# Nanobody changes against a Saprospiraceae histidine phosphatase family protein

The target was a histidine phosphatase family protein from a Saprospiraceae bacterium: MKKVIIIRHAKSSWNDFNLSDFDRPLDSRGLRDAPLMAERLKKAGHIPQILISSNALRAKTTANYFSTVFDLDVRLVPSLYHGQPDDYLNVITELEEDIKTVALFGHNPGITYIANLIKPGCTDNIPTCGIIVATLSDMMWEEADWNKMTLTELMYPIKN

The starting binder was a 118-residue nanobody: QVQLQESGGGLVQAGGSLRLSCAASGTIFRIDTMGWYRQAPGKEREFVATIVNGVIIVYADSVKGRFTISRDNAKNTVYLQMNSLKPEDTAVYYCAVTVDNGILRLYWGQGTQVTVSS

Predicted complex (target, then binder):
Amino acid sequence: MKKVIIIRHAKSSWNDFNLSDFDRPLDSRGLRDAPLMAERLKKAGHIPQILISSNALRAKTTANYFSTVFDLDVRLVPSLYHGQPDDYLNVITELEEDIKTVALFGHNPGITYIANLIKPGCTDNIPTCGIIVATLSDMMWEEADWNKMTLTELMYPIKN
Amino acid sequence: QVQLQESGGGLVQAGGSLRLSCAASGTIFRIDTMGWYRQAPGKEREFVATIVNGVIIVYADSVKGRFTISRDNAKNTVYLQMNSLKPEDTAVYYCAVTVDNGILRLYWGQGTQVTVSS
């Protein structure tokens, strides 16, 4: 059984109008949520073997907290920055077969679209630092598609 | 390749203070995050404090107001000033650094023991 974990970056800030979108940092809420959600993912028994992230600062910073919780490097993949569902799928279909659990870090709206491609109508929005857990049974990564996966869990940070 | 060396641990009475240091050496291109983690006996390693992107400081709730993280960029060194220490702070403290060179590489120190007696 293969597992795909998809994580929207934690909450970010627009406090500096001179920064590009690519360089927007996490805000204080996002910096608190990221380590907490990484610990919750681990306690739930979802243990990735590889971490792959958009290279935008907010996604990279979010992934770094998961990196320290799971003791893994983070592969940076630029196509996940404002990626569409197919951009994430292209990463998944290229995984080596000895990888059984992958975590991908990225952005809305692509991540919310992915959730609904896996299970139509499951949510209207994946919030910042929200986590999708899905499984792919009895097929190779190169055969993966969103409609062949089973949504097993949605995990959201507690707001306020 | 980056190597991290922690120092400054030891035995201290409750209410006391310690200052930890972590020096990064080796081939260092771009440090993304520096931080401190700790692991008590029989427990999972837990987050203590980080400096993110060189400027943003984050603390675990359990240490806010008592611990202060700082850095010396010229020496590639991060510090953790620990005040008002409690027996619950007893742990091995690990420095962690991530370096961005197209892959976000995570490096851990060997750890330094902090023991707080009542």

The site centered on a helical stretch of the target bearing Leu57, Lys60, Asn64, Tyr65 and Thr68. It extended to Leu31 on one side and, on the other, to a loop with Asp71 and Asp73 that led into a strand at Val74. Numbering is sequential along each chain, with no antibody scheme applied. All structures and binding effects here were computed, and none has been tested experimentally.

## Ile56Phe

With Ile56Phe in CDR2, predicted affinity held steady. The isoleucine had rested against the target's Leu31, and the ring reached Pro25 as well, but the binder's Asn53 lost contact with the target's Leu57. Gain and loss may have canceled, and the starting sequence remained the working design.

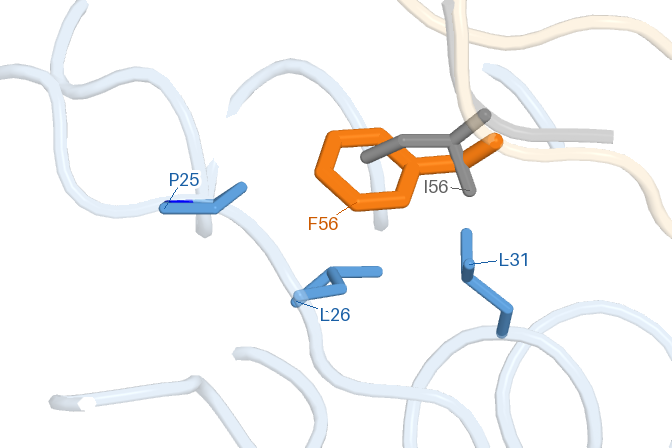
Ile56Phe beside the target's Pro25, Leu26 and Leu31, with the old side chain gray, the new one orange and target residues blue. These views use one predicted model apiece and draw its polar contacts as dashes; the discussion ignores those that don't recur across predictions.

## Asn53His and Gly102Leu

Between the working design and the Asn53His/Gly102Leu mutant, the better predicted binder was the working design. Asn53 in CDR2 had lain against the target's Leu57, while Gly102 in CDR3 only grazed Leu76. The mutant could not be placed reliably, so the contacts did not reveal which larger side chain was responsible.

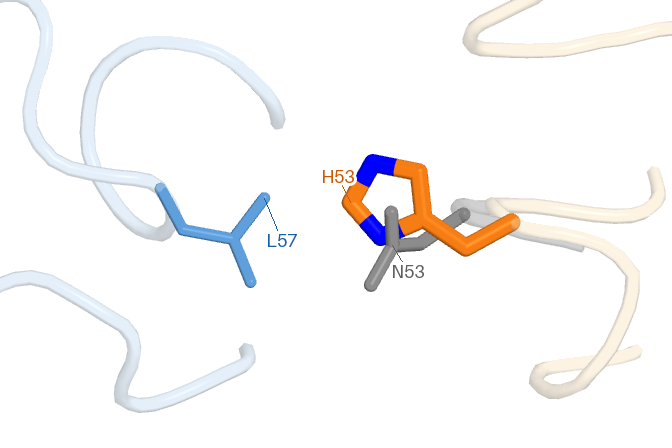
Asn53His near the target's Leu57, with the mutant overlaid on the earlier pose.

## Thr98Leu

In silico, Thr98Leu lowered affinity. This CDR3 threonine had nestled against the target's Asn64 and hydrogen-bonded to it. Leucine is bulkier and has no hydroxyl, either of which might explain why the mutant found no dependable pose.

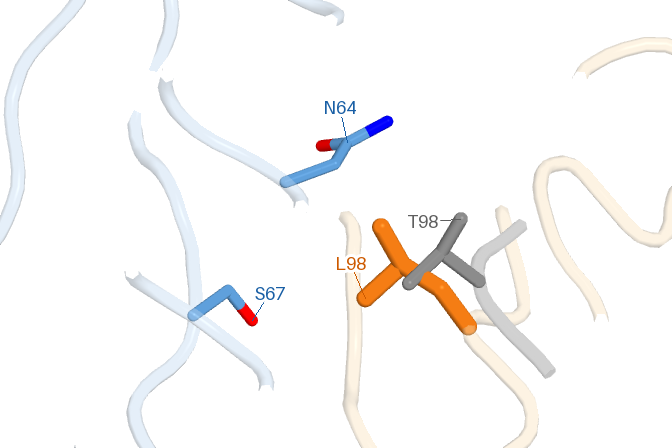
Thr98Leu with the target's Asn64 and Ser67.

## Thr98Asp

Thr98Asp was predicted to reduce affinity, and its pose was also uncertain. Aspartate could in principle accept a hydrogen bond from the target's Asn64, but a charge is costly to bury. Polarity alone seemed insufficient, so threonine stayed.

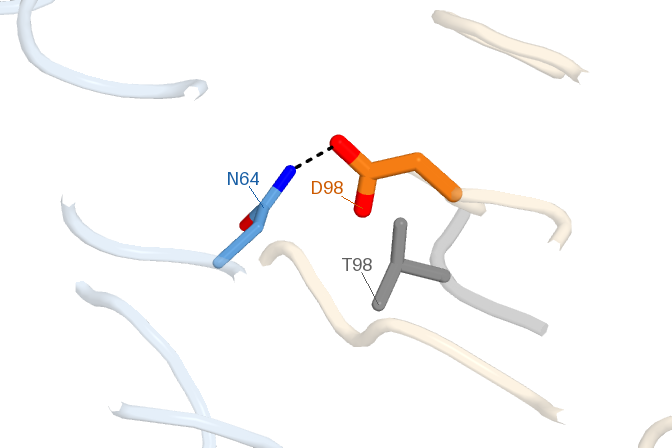
Thr98Asp next to the target's Asn64.

## Leu104Phe and Leu106Glu

The computation gave weaker binding for Leu104Phe with Leu106Glu, both in CDR3. Leu104 had touched the target's Lys60, Asn64 and Val74, while Leu106 had touched Thr68 and Asp71, and both made hydrogen bonds through the backbone. No reliable pose emerged. Crowding by the ring and repulsion between glutamate and the acidic loop were both plausible causes.

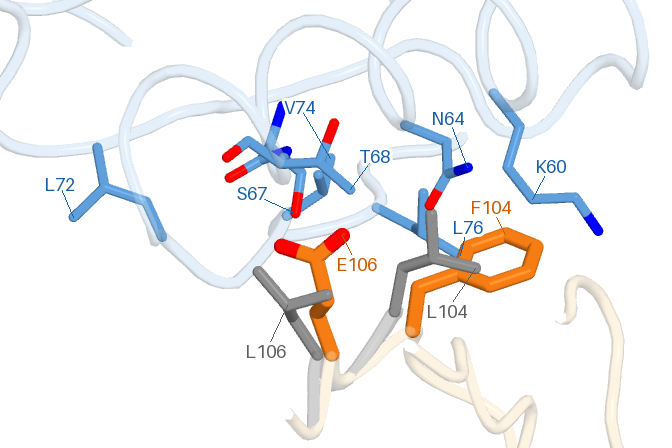
Leu104Phe and Leu106Glu overlaid on the earlier pose, near the target's Lys60, Asn64, Thr68 and Val74.

## Val58Asp and Leu104Ala

Val58Asp and Leu104Ala together raised predicted affinity greatly, and this mutant became the working design. In CDR2, position 58 gave up its contact with the target's Leu31 and only brushed Asp27 and Ser28. Ala104 kept the Lys60 contact and the backbone hydrogen bond to Val74, but lost leucine's side-chain contacts with Asn64 and Val74.

The whole binder shifted. Its Asp32 gained contact with Leu57, and its framework Tyr37 hydrogen-bonded to Tyr65 and the Leu31 backbone. Tyr37 no longer leaned on the target's Thr68, Asn53 left Leu57, and Glu44 lost a salt bridge to Lys42. The smaller alanine may have allowed a better seating, but neither change was tried alone.

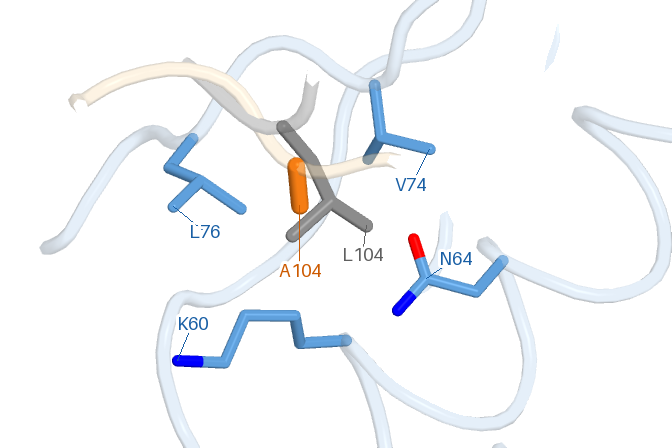
Leu104Ala among the target's Lys60, Asn64, Val74 and Leu76.

## Asp32Ile

The working design was a far better predicted binder than its Asp32Ile mutant. Asp32 in CDR1 had lain against the target's Leu57 and formed a salt bridge with Lys60. Isoleucine could suit the leucine but cannot pair with the lysine, and the mutant had no trustworthy pose. The charge was probably what mattered.

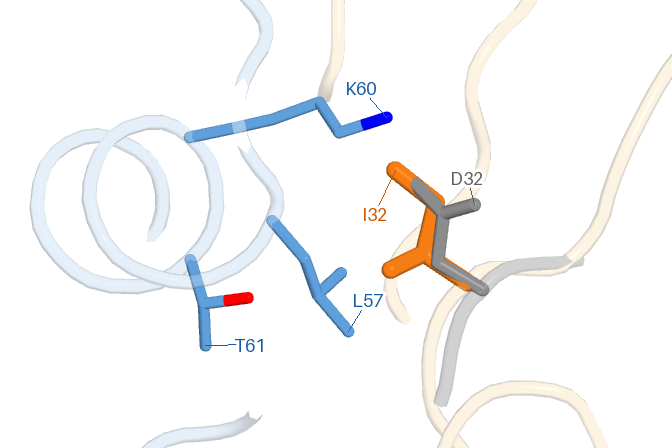
Asp32Ile overlaid on the earlier pose, with the target's Leu57, Lys60 and Thr61.

## Thr98Leu and Asp100Met

Modeled affinity declined with Thr98Leu and Asp100Met. The binder's Thr98 had contacted Asn64, and Asp100 in CDR3 had made a second salt bridge to Lys60. The mutant adopted a different pose, with Leu98 against the target's Arg75 and Met100 skimming Gln49, Ile50 and Ile99. Losing both original contacts may have dislodged it.

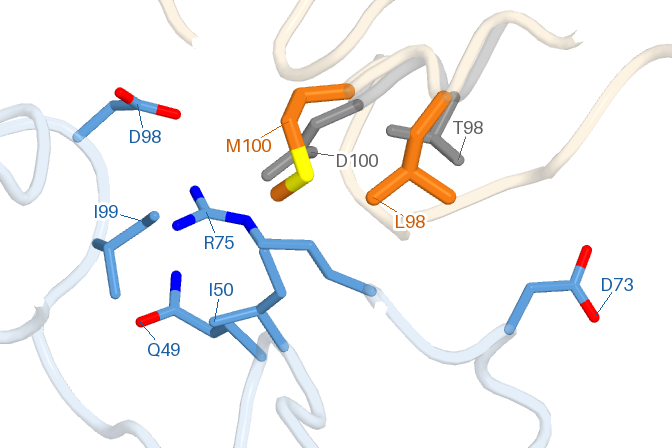
Thr98Leu and Asp100Met near the target's Gln49, Ile50, Arg75 and Ile99, with the old binder overlaid on the new pose.

## Asp100Tyr and Arg105Thr

The pairing of Asp100Tyr and Arg105Thr came out as strongly affinity-reducing in the prediction, with no convincing pose. It removed the Asp100 bridge to the target's Lys60 and the bridges from CDR3's Arg105 to Asp71 and Asp73. Neutral side chains presumably could not replace these charge pairs, although their separate costs were unresolved.

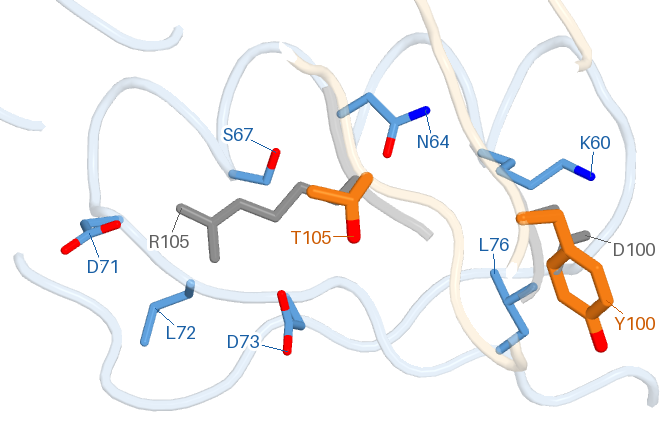
Arg105Thr and Asp100Tyr overlaid on the earlier pose, near the target's Lys60, Asp71 and Asp73.

## Val55Arg

Tighter binding was computed for Val55Arg, which was carried forward. The CDR2 valine had made no consistent contact, whereas arginine reached a target loop and formed a salt bridge with Asp16. A long, positive side chain apparently put an idle position to use.

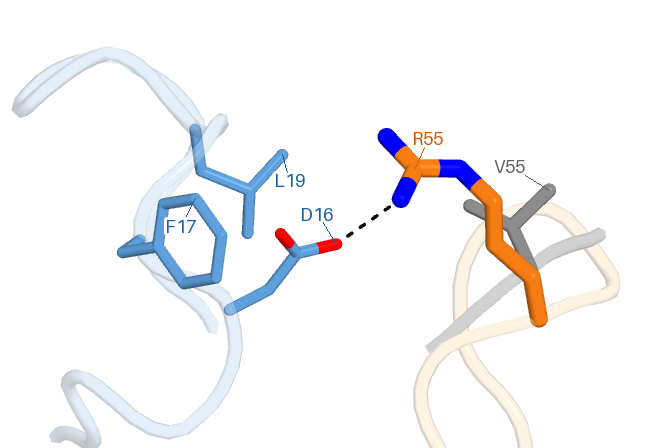
Val55Arg with the target's Asp16, Phe17 and Leu19.

## Asp58Ile and Tyr59Lys

As a result of Asp58Ile and Tyr59Lys, predicted affinity rose, and both entered the working design. Asp58 had by then been hydrogen-bonding to the backbone of the target's Ser28. Isoleucine instead settled against Pro25, Ser28 and Leu31, while the binder's Thr50 lost its Leu31 contact. Position 59 only grazed Ser28 before and after, so the new nonpolar contacts were the likelier explanation, though the pair could not prove it.

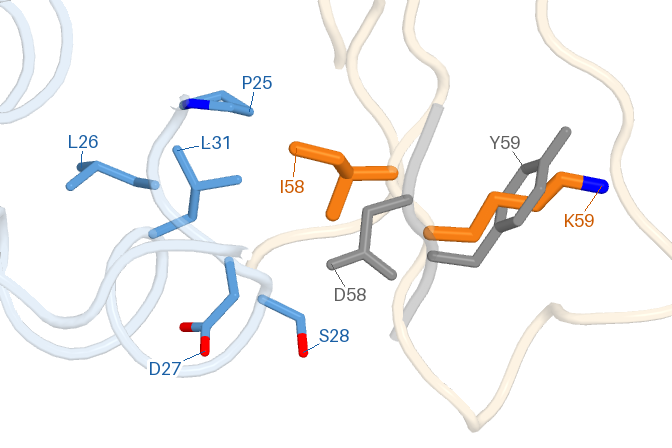
Asp58Ile and Tyr59Lys along the target's Pro25, Asp27, Ser28 and Leu31.

## Ile58Ser

Against the Ile58Ser mutant, the working design was predicted to bind better. Serine lost isoleucine's snug fit with the target's Pro25, Ser28 and Leu31, making only faint contacts with Leu26, Asp27, Ser28 and Leu31. The binder's Thr50 regained Leu31, evidently without compensating. This single change supported the value of nonpolar bulk at 58 in this pose.

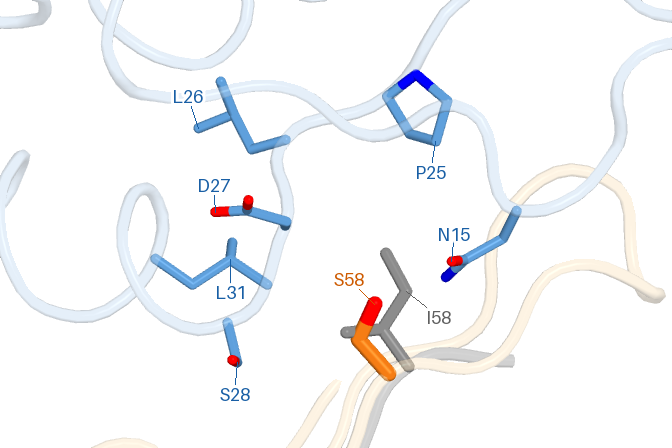
Ile58Ser facing the target's Pro25, Leu26, Asp27, Ser28 and Leu31.

## Ile58Val and Asp100Tyr

In silico, affinity fell sharply with Ile58Val and Asp100Tyr. Valine kept the target's Ser28 and Leu31 but exchanged Pro25 for Asp27. Tyr100 lay against Leu76 in place of the Lys60 salt bridge. The binder's Asp32 also lost Leu57, and its Arg55 lost Asp16. The missing charge pairs looked more serious than the shortening at 58, but the two changes were not separated.

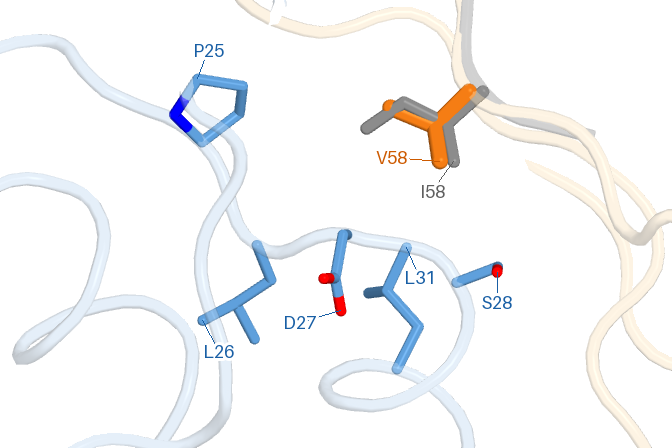
Ile58Val with the target's Pro25, Asp27, Ser28 and Leu31.

## Asp32Ile with Arg55, Ile58 and Lys59 in place

Asp32Ile, made on the current working design, was predicted to weaken binding severely. The aspartate had still been touching the target's Leu57 and pairing with Lys60, and again no reliable pose formed without it. The added CDR2 contacts apparently could not substitute.

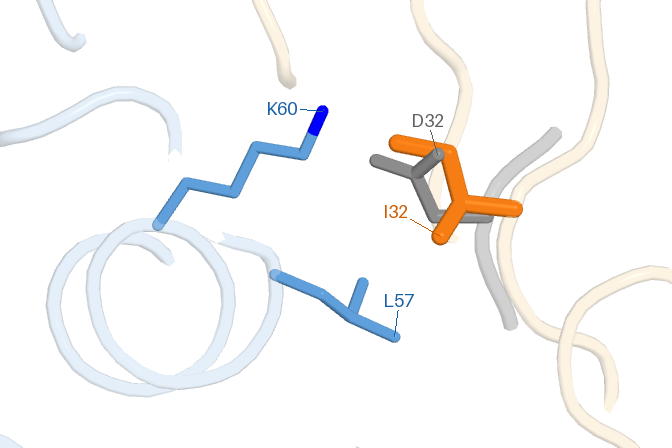
Asp32Ile beside the target's Leu57 and Lys60.

## Arg55Gly and Thr98Ser

Computed binding was weaker for Arg55Gly with Thr98Ser. Glycine lost the salt bridge to the target's Asp16, and serine scarcely reached Asn64. The binder's Ala104 gained contact with Leu76, but its Leu106 lost Thr68. Losing the bridge fitted the earlier result at 55, though the smaller residue at 98 may also have contributed.

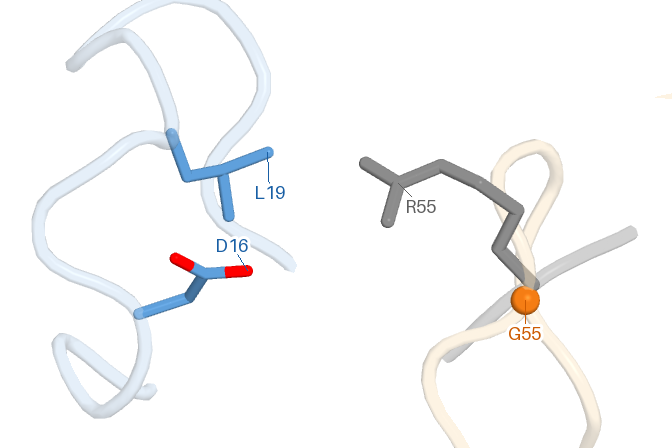
Arg55Gly near the target's Asp16 and Leu19.

## Leu106Val

With Leu106Val, predicted affinity dropped steeply. Leucine had spanned the target's Asn64, Tyr65 and Thr68 and made a backbone hydrogen bond to Ser67. Valine retained only Asn64, and a new contact between the binder's Ala104 and Leu76 did not make up the difference. The shorter, beta-branched side chain probably could not cover this helical surface.

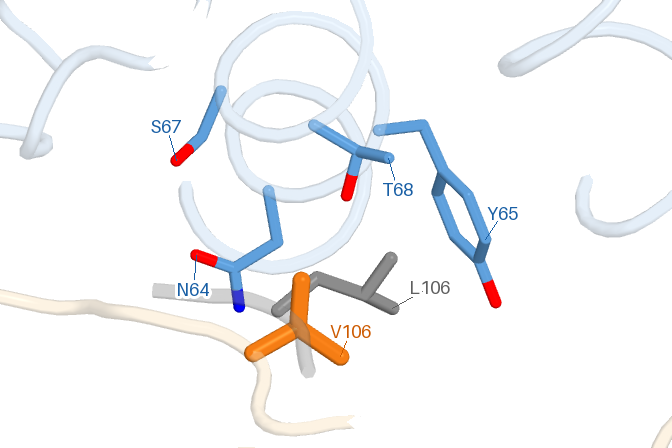
Leu106Val against the target's Asn64, Tyr65, Ser67 and Thr68.

## What this target wants from a binder

The best design carried Val55Arg, Val58Ile, Tyr59Lys and Leu104Ala. It had a confidently modeled interface and was predicted to bind far better than the start.

Its sequence was: QVQLQESGGGLVQAGGSLRLSCAASGTIFRIDTMGWYRQAPGKEREFVATIVNGRIIIKADSVKGRFTISRDNAKNTVYLQMNSLKPEDTAVYYCAVTVDNGIARLYWGQGTQVTVSS

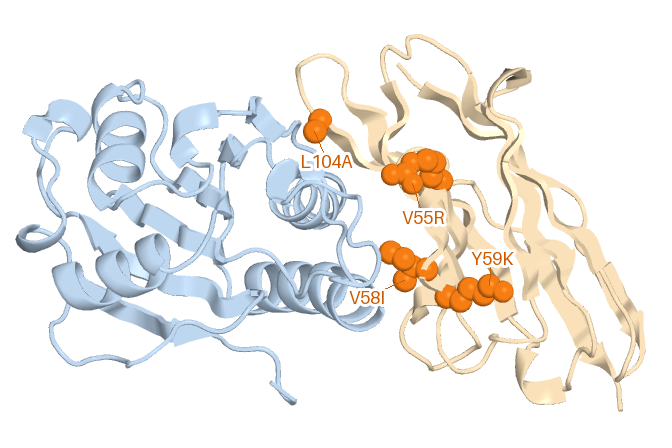
The final complex, with the target pale blue, the binder pale orange and side chains that differ from the start as orange spheres.

The predictions favored complementary charges across the site: the binder's Asp32 and Asp100 for the target's Lys60, Arg105 for Asp71 and Asp73, and Arg55 for Asp16. Single changes supported Asp32 and Arg55, whereas Asp100 and Arg105 were altered only in pairs.

They also favored well-sized neutral side chains: isoleucine at 58 for the target's Pro25 and Leu31, threonine at 98 beside Asn64, and leucine at 106 across Asn64, Tyr65 and Thr68. Alanine at 104 preserved the backbone bond to Val74, though its own benefit was never isolated. The framework's Tyr37, Phe47 and Trp108 added aromatic contacts around the target's Leu31, Tyr65 and Thr68, but were never varied.

By these predictions, a binder should avoid neutralizing the paired charges, shrinking Ile58 or Leu106, or placing leucine or aspartate at 98. Extra aromatic bulk at 56 brought no expected gain in the starting pose.